A lysine on a short stretch of strand is the only charged residue at this binding site, which is otherwise made largely of glycines, alanines and other nonpolar loop residues. The target is a cytochrome c domain-containing protein from Betaproteobacteria, possibly a single domain of it, and the binder is a helical minibinder of 69 residues.

Target sequence: MMRRAVFALFLPFTAGVALAEDGKAIYDAHCAACHQPDGGGALGLAPPLQGTLGKRLATPAGRQYVPGVVLSGLAGKLVSKGVTYTGVMPSWQQLSDAELAAVVNHVLTTFNTAELPPGHQPLSAETFTQLREKKPTAKDLRAWRAESEPKSE

Starting binder: DDENREEIEELLKLAREQVDKLLDLLERMRRSGEDGDESEETREEDMKLAAMYMMNIIWYAEYIKKLMA

The predicted pose of the binder on its target:
């Protein structure tokens, strides 16, 4: 009559299944209205995400700018590929650090694959945890954007 | 502060420009609807653009409000 020892081993197994955040689903829900499903942007309002971010990641400034602009938002005129944009990028600080990492990684791997520097690693939730400790200002973001501007040689 | 004042004035100018663009778009959409010559695709694109202008005007106001706090 020894039928009682069996079920404690399954609890760790179920707790070990972590669901990854779905960067595409987050993009479609929060970003696509302005940047469009294909990342093409909206003329004069939202700059294109296609081909515009990956080369920035070759520099420390770009590695701060790209997650920082999503976290803090940015308003005022921006120039992208010679076009002026005057829309507002809102802050997405209400999303979790894992959600922010997932959506930014989706943008980078979907719309910027060819421009990513060699050895590029996906952003982690820790990137956003650290940025929240001293949130980027508009001045920070504009300086990092300028410093990370790809050269047009 | 004077730095924030200048930034707020620039953002207000940009927000006014967004309002003007929205009003121009709504007038164009009204005329096209009266003429009956707009396609379903064109109407859907204009509705998306109008929504984007409205959303950006709201975001301008929110951003300016934060600078004034």
């Amino acid at each position: 009559m020894m039928r009682r020892a069996v079920f404690a081993l399954f609890l760790p197994f179920t707790a070990g299944v972590a669901l990854a955040e779905d960067g595409k689903a987050i993009y479609d829900a929060h970003c696509a209205a302005c940047h469009q499903p294909d990342g093409g942007g909206a003329l004069g309002l939202a700059p294109p995400l296609q081909g515009t971010l990956g080369k920035r990641l070759a520099t420390p400034a770009g590695r701060q700018y790209v997650p920082g602009v999503v976290l803090s938002g940015l308003a005022g005129k921006l120039v992208s590929k010679g076009v002026t944009y005057t829309g507002v990028m809102p802050s997405w600080q209400q999303l979790s650090d894992a959600e922010l990492a997932a959506v930014v990684n989706h943008v980078l791997t979907t719309f910027n694959t060819a421009e990513l520097p060699p050895g590029h690693q996906p952003l982690s939730a820790e990137t956003f945890t650290q940025l929240r400790e001293k949130k980027p200002t508009a001045k920070d973001l504009r300086a990092w954007r300028a410093e990370s501007e790809p050269k047009s040689e | 502060d004077d730095e924030n004042r200048e930034e707020i004035e620039e953002l207000l100018k940009l927000a006014r420009e967004q309002v003007d663009k929205l009003l121009d778009l709504l007038e164009r959409m009204r005329r096209s609807g009266e003429d009956g010559d707009e396609s379903e695709e064109t109407r859907e694109e204009d509705m998306k653009l109008a929504a984007m202008y409205m959303m950006n005007i709201i975001w301008y106001a929110e951003y300016i409000k934060k600078l004034m706090a």

Nothing here has been measured in a laboratory: every structure is a prediction, and every effect is judged from the computed interface. Initially, the binder's first helix faces target Ala75 to Lys77 and Thr86, while its second runs from target Ala42 and Leu45 to Val88 and Pro90. All substitutions are in the binder, and each candidate is built on the running best.

## Candidate 1

For predicted binding, methionine in place of Leu14, isoleucine in place of Leu49 and asparagine in place of Tyr60 are together harmful. Leu14, on the first helix, lies against target Gly76, Lys77 and Thr86. On the second, Leu49 grazes target Leu45, while Tyr60 covers target Val88 and hydrogen-bonds to the Thr86 backbone. The candidate cannot be placed reliably, perhaps for want of the ring.

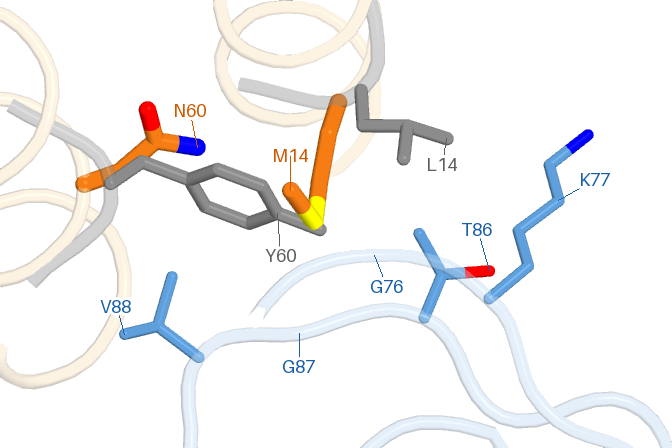
Methionine for Leu14 and asparagine for Tyr60 near target Lys77, Thr86 and Val88, with old side chains gray, new ones orange and target residues blue. Each close-up shows one of several predicted models, with close polar atoms joined by dashes; a bond that most other predictions lack is treated as absent in the text.

## Candidate 2

Aspartate in place of Leu14, phenylalanine in place of both Lys48 and Tyr60, and methionine in place of Trp59 are likely, as a set, beneficial for binding. Asp14 forms a salt bridge with target Lys77, as does the unchanged Glu17. On the second helix, Phe48 reaches target Gln36 where lysine had no stable partner, and Met59 inherits tryptophan's contacts with target Val88 and Pro90. Phe60 gives up a hydrogen bond but spreads over target Gly76, Thr86, Gly87 and Val88. Charge pairing and packing may both contribute, and this becomes the running best.

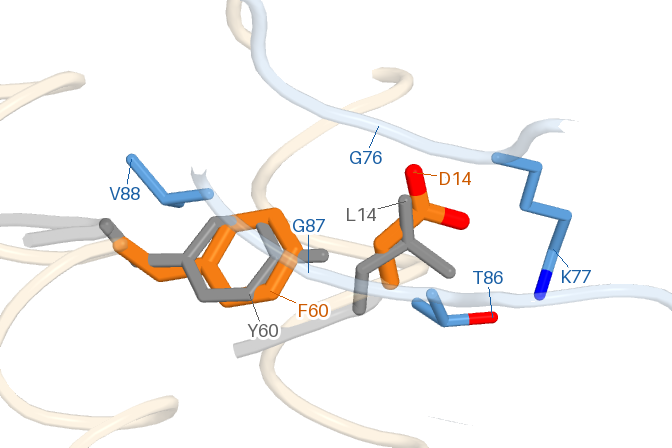
Phenylalanine for Tyr60 and aspartate for Leu14 beside target Gly76, Lys77 and Thr86 to Val88.

## Candidate 3

When asparagine is introduced in place of Gln18, predicted binding declines. This first-helix glutamine rests on target Thr86, whereas the shorter amide only brushes Thr86 and Leu45, suggesting that reach matters. Binder Phe60 also loses target Gly76.

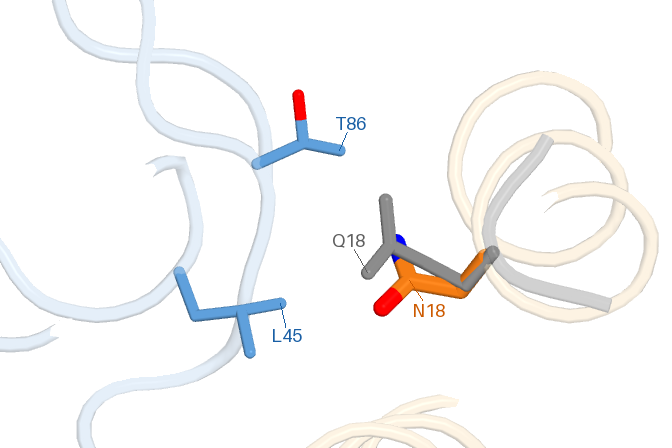
Asparagine for Gln18 near target Leu45 and Thr86.

## Candidate 4

Serine in place of Glu3, aspartate in place of Glu17, isoleucine in place of Met52 and alanine in place of Phe60 sharply decrease predicted affinity. Glu3 is peripheral, but Glu17 pairs with target Lys77, Met52 meets target Cys34 and Leu45, and Phe60 covers the Thr86 to Val88 stretch. No dependable pose emerges, and no single substitution can be blamed.

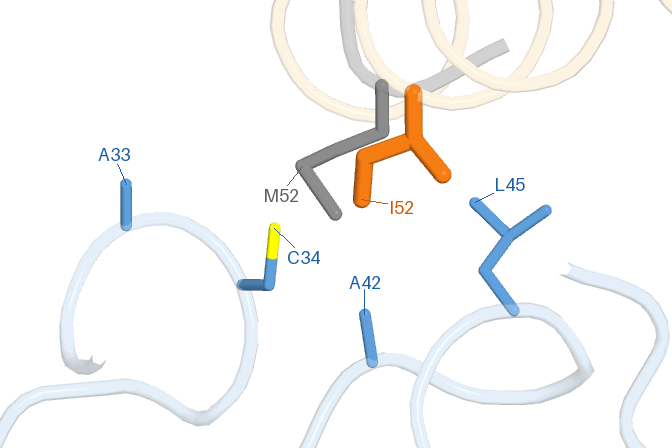
Isoleucine for Met52, overlaid on the earlier pose, near target Cys34, Ala42 and Leu45.

## Candidate 5

With glutamate in place of Leu11, phenylalanine in place of Gln18, glutamine in place of Asn56 and histidine in place of Phe60, the interface is expected to become much weaker. The placement is uncertain. Polar groups replace the hydrophobic ones with which Leu11 meets target Ala75 and Phe60 meets Val88, and the longer Gln56 may miss asparagine's hydrogen bonds to the target's Thr86 and Val88 backbone.

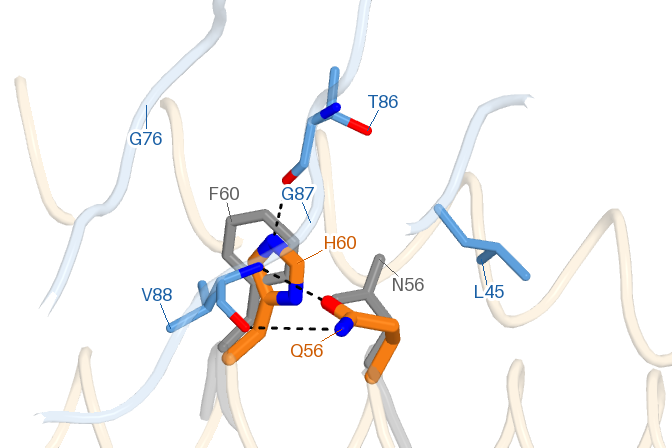
Histidine for Phe60 and glutamine for Asn56 near target Thr86, Gly87 and Val88.

## Candidate 6

For alanine in place of Glu9, proline in place of Met54 and isoleucine in place of Asn56, the binding outlook is likely positive. Positions 9 and 54 make no lasting target contact before or after. Ile56 trades backbone hydrogen bonds for nonpolar contact with target Leu45, while binder Gln18 bonds to the target's Thr86 backbone and Phe48 gains target Ala42. Isoleucine is a plausible cause, though not isolated, and proline usually strains a helix. All three are carried forward.

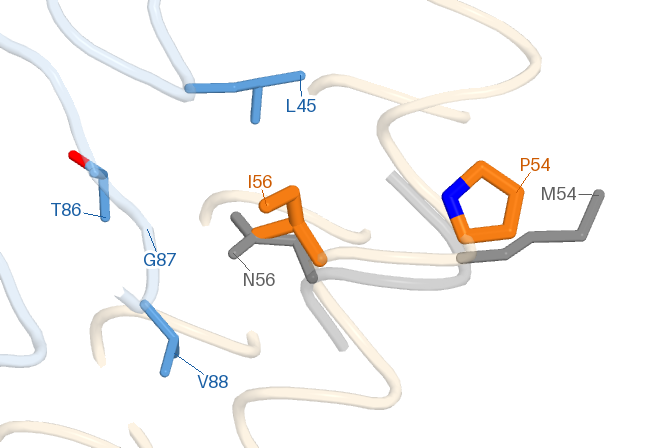
Isoleucine for Asn56 and proline for Met54, with target Leu45 and Thr86 to Val88.

## Candidate 7

For modelled binding, tyrosine in place of Asp14, glutamine in place of Glu45 and valine in place of Phe60 are very harmful. Glu45 only skims target Leu43, so the likelier causes are the loss of an acid beside target Lys77 and of a ring over Val88. No trustworthy pose is available to confirm this.

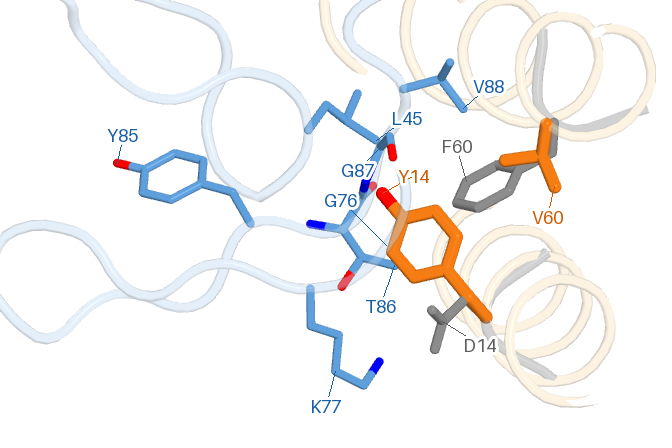
Tyrosine for Asp14 and valine for Phe60, overlaid on the earlier pose, near target Lys77, Thr86 and Val88.

## Candidate 8

Histidine in place of Gln18 is likely, relative to the running best, strongly detrimental to binding. It keeps the hydrogen bond to the target's Thr86 backbone and adds contact with Leu45, although binder Asp14 stops packing against target Lys77. These small changes do not explain so large a decline.

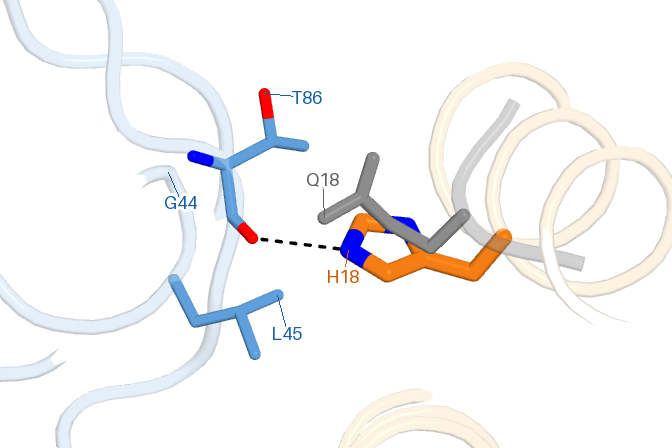
Histidine for Gln18 among target Gly44, Leu45 and Thr86.

## Candidate 9

When glutamate is introduced in place of both Asp14 and Met59, with alanine in place of Leu49 and valine in place of Tyr63, predicted binding declines steeply. The binder has no clear placement. Position 14 keeps its charge, but an acid at 59 probably suits target Val88 and Pro90 poorly, and valine offers less surface than Tyr63 to target Ala75 and Val88.

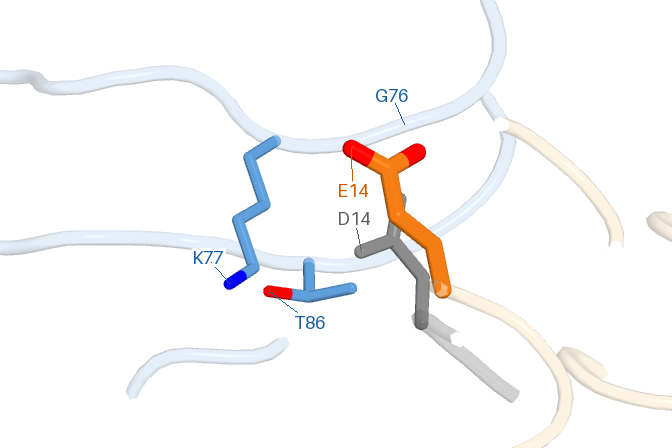
Glutamate for Asp14 near target Gly76, Lys77 and Thr86.

## Candidate 10

Asparagine in place of Leu11, tryptophan in place of Gln18 and aspartate in place of Glu45 greatly decrease computed affinity. The binder shifts: position 11 leaves target Ala75 to bond with the Asp28 backbone, position 18 moves from target Thr86 to Pro90, and Phe48 loses target Gln36 and Ala42. The bulky indole may not fit where glutamine sat.

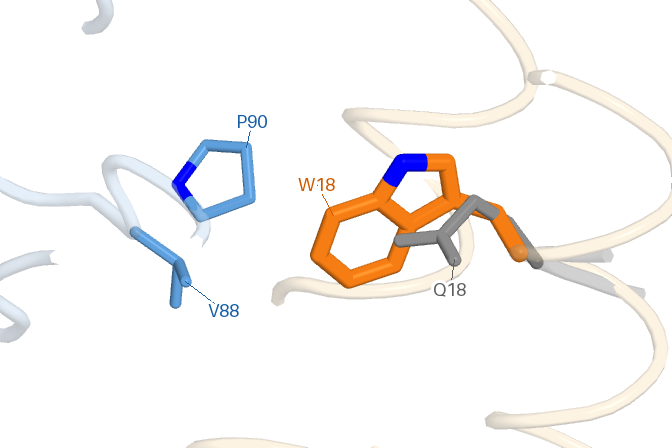
Tryptophan for Gln18 near target Val88 and Pro90, with the old binder overlaid on the new pose.

## Candidate 11

With lysine in place of Glu7, serine in place of Glu17 and valine in place of Phe48, the predicted interface becomes far weaker. The binder docks differently, and position 7 grazes target Asp28 instead of Ala138. Ser17 lacks the salt bridge to target Lys77, and Val48 no longer reaches target Gln36 or Ala42, so anchors on both helices appear lost.

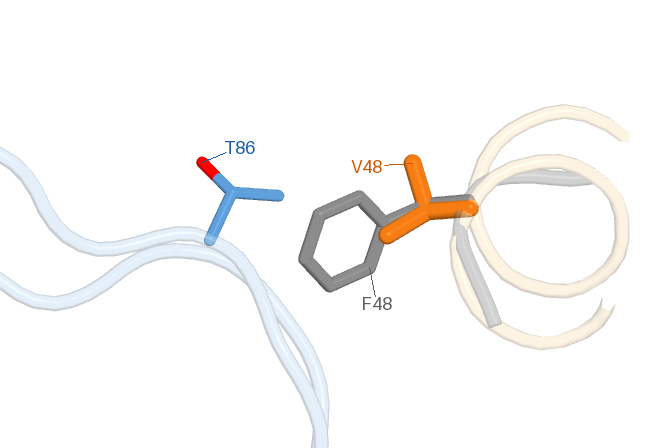
Valine for Phe48 and target Thr86, with the old binder overlaid on the new pose.

## Candidate 12

For isoleucine in place of Met59, the binding outlook is likely very negative. Methionine lies across target Val88 and Pro90, as tryptophan once did, whereas isoleucine yields no convincing pose. Hydrophobicity alone seems insufficient, and a longer side chain without a branch at the beta carbon may be needed.

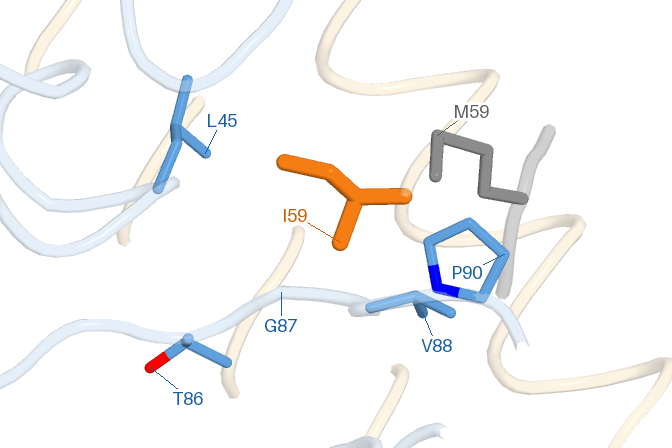
Isoleucine for Met59, overlaid on the earlier pose, near target Val88 and Pro90.

## Candidate 13

For predicted binding, valine in place of Leu49 is harmful. Leucine lightly touches target Ala42, Leu43 and Leu45, and valine falls short of Ala42. So faint a contact hardly accounts for the result; valine's poorer helix propensity may contribute.

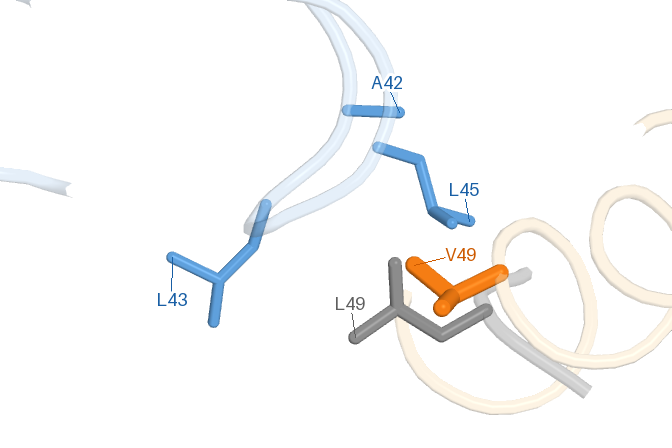
Valine for Leu49 beside target Ala42, Leu43 and Leu45.

## Candidate 14

Lysine in place of Glu17, methionine in place of Phe60 and arginine in place of Tyr63 are likely highly detrimental to binding. The pose is unresolved. Lys17 would be expected to repel its former partner, target Lys77, and both aromatic rings over target Val88 are removed.

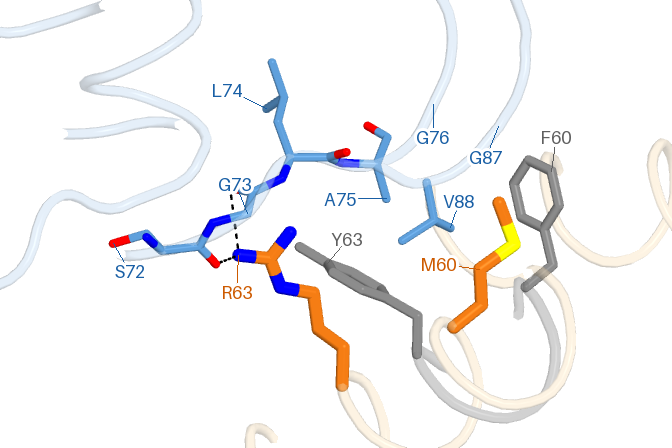
Arginine for Tyr63 and methionine for Phe60 near target Ala75, Gly87 and Val88.

## Candidate 15

When tyrosine is introduced in place of Glu17, phenylalanine in place of Met52 and leucine in place of Phe60, modelled binding falls markedly. No reliable complex results. Tyrosine cannot form the salt bridge to target Lys77, a rigid ring may crowd target Cys34 and Ala42, and leucine lacks the flat face that lay on target Gly87.

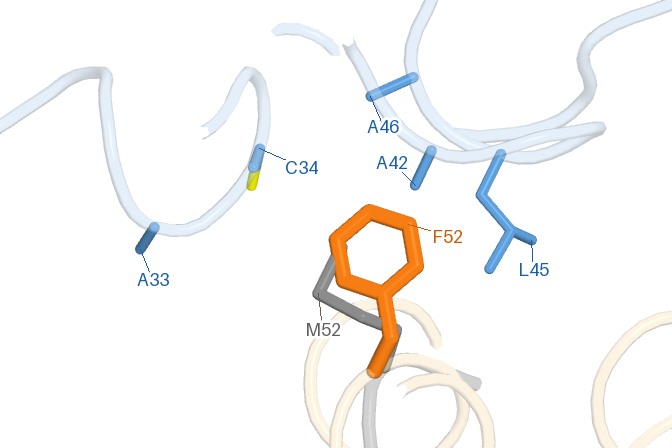
Phenylalanine for Met52 near target Cys34, Ala42 and Leu45.

## Candidate 16

Glutamine in place of Glu3, serine in place of Leu11 and histidine in place of Asp14 substantially decrease predicted affinity. The binder's position becomes doubtful. Since Glu3 scarcely reaches target Lys139, the cost more probably comes from weakening the first helix's hold on target Ala75 and Lys77.

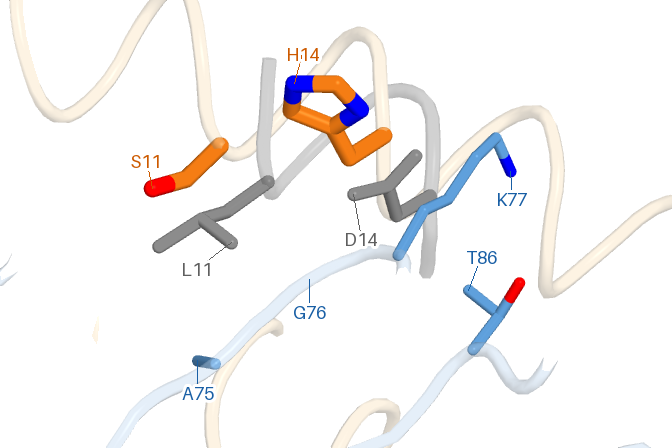
Histidine for Asp14 and serine for Leu11, overlaid on the earlier pose, near target Ala75 and Lys77.

## Candidate 17

With aspartate in place of Phe60, the interface is expected to become much weaker. This substitution alone leaves no credible pose. A small charged group presumably cannot replace the ring on target Thr86, Gly87 and Val88, and would be costly to bury there.

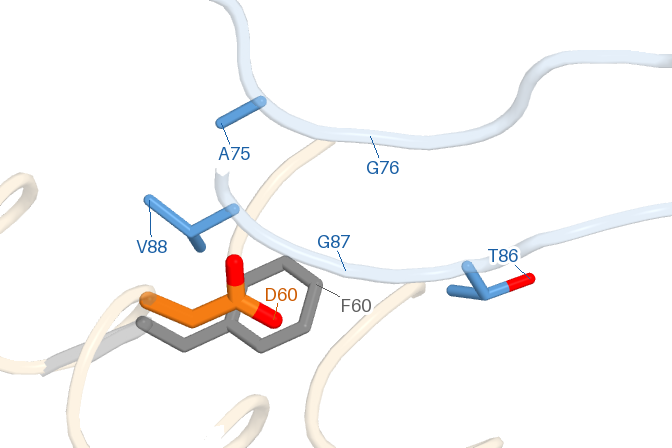
Aspartate for Phe60, overlaid on the earlier pose, near target Thr86, Gly87 and Val88.

## Candidate 18

For tyrosine in place of Glu45, the binding outlook is likely positive. Where this second-helix glutamate only skimmed target Leu43, tyrosine packs against it and hydrogen-bonds to its backbone, and binder Ile56 gains target Gly87. A ring with a hydroxyl seems well matched to a loop offering both nonpolar surface and free backbone. This becomes the running best.

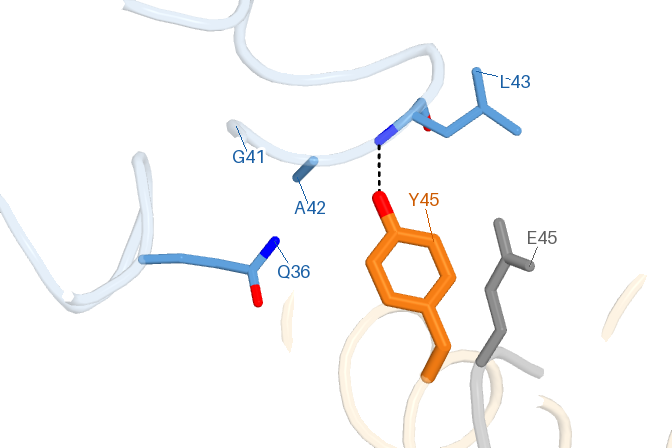
Tyrosine for Glu45 beside target Gly41, Ala42 and Leu43.

## Candidate 19

For predicted binding, alanine in place of Glu34, leucine in place of Met52 and valine in place of Tyr63 are very harmful. The candidate cannot be docked with confidence. Binder Glu34 has no stable partner, so the cause more likely involves Met52, against target Cys34 and Leu45, or Tyr63, against target Ala75 and Val88.

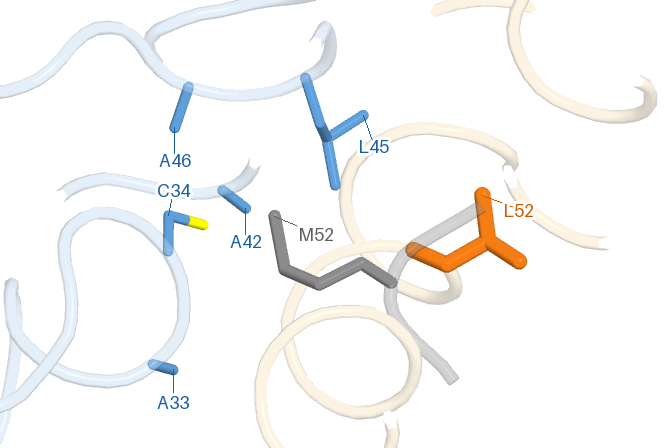
Leucine for Met52 near target Cys34, Ala42 and Leu45.

## The resulting design

The best design is candidate 18, which accumulates the substitutions of candidates 2, 6 and 18. It is predicted to bind far better than the starting binder, with a confidently modelled interface.

Final binder: DDENREEIAELLKDAREQVDKLLDLLERMRRSGEDGDESEETREYDMFLAAMYPMIIIMFAEYIKKLMA

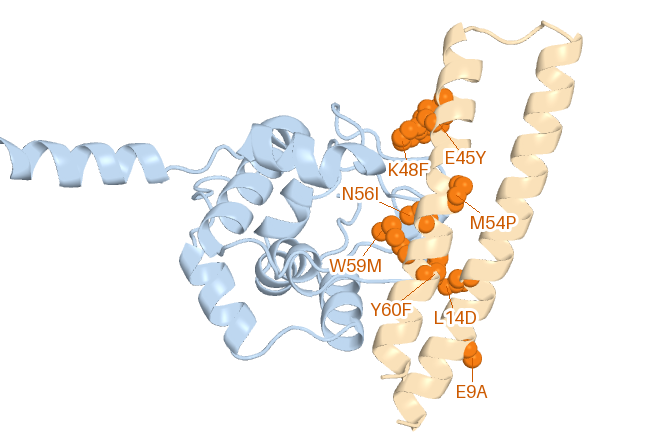
The final complex, with the target pale blue, the binder pale orange and side chains that differ from the start as orange spheres.

On the first helix, the predictions favor acids at 14 and 17 facing target Lys77, leucine at 11 on target Ala75, and glutamine at 18 bonding to the backbone of target Gly44 and Thr86. On the second, they favor tyrosine at 45 against target Leu43 and a mostly nonpolar ridge of Phe48, Leu49, Met52, Tyr53 and Ile56, largely along the target's Ala42 to Leu45 loop. Met59, Phe60 and Tyr63 then surround target Val88.

Single substitutions give the firmest guidance: they support Tyr45 and argue against asparagine or histidine at 18, valine at 49, isoleucine at 59 and aspartate at 60. Grouped substitutions suggest, less certainly, that a design should also avoid losing either acid, making position 11 polar, replacing Met52, or removing the rings at 48, 60 and 63.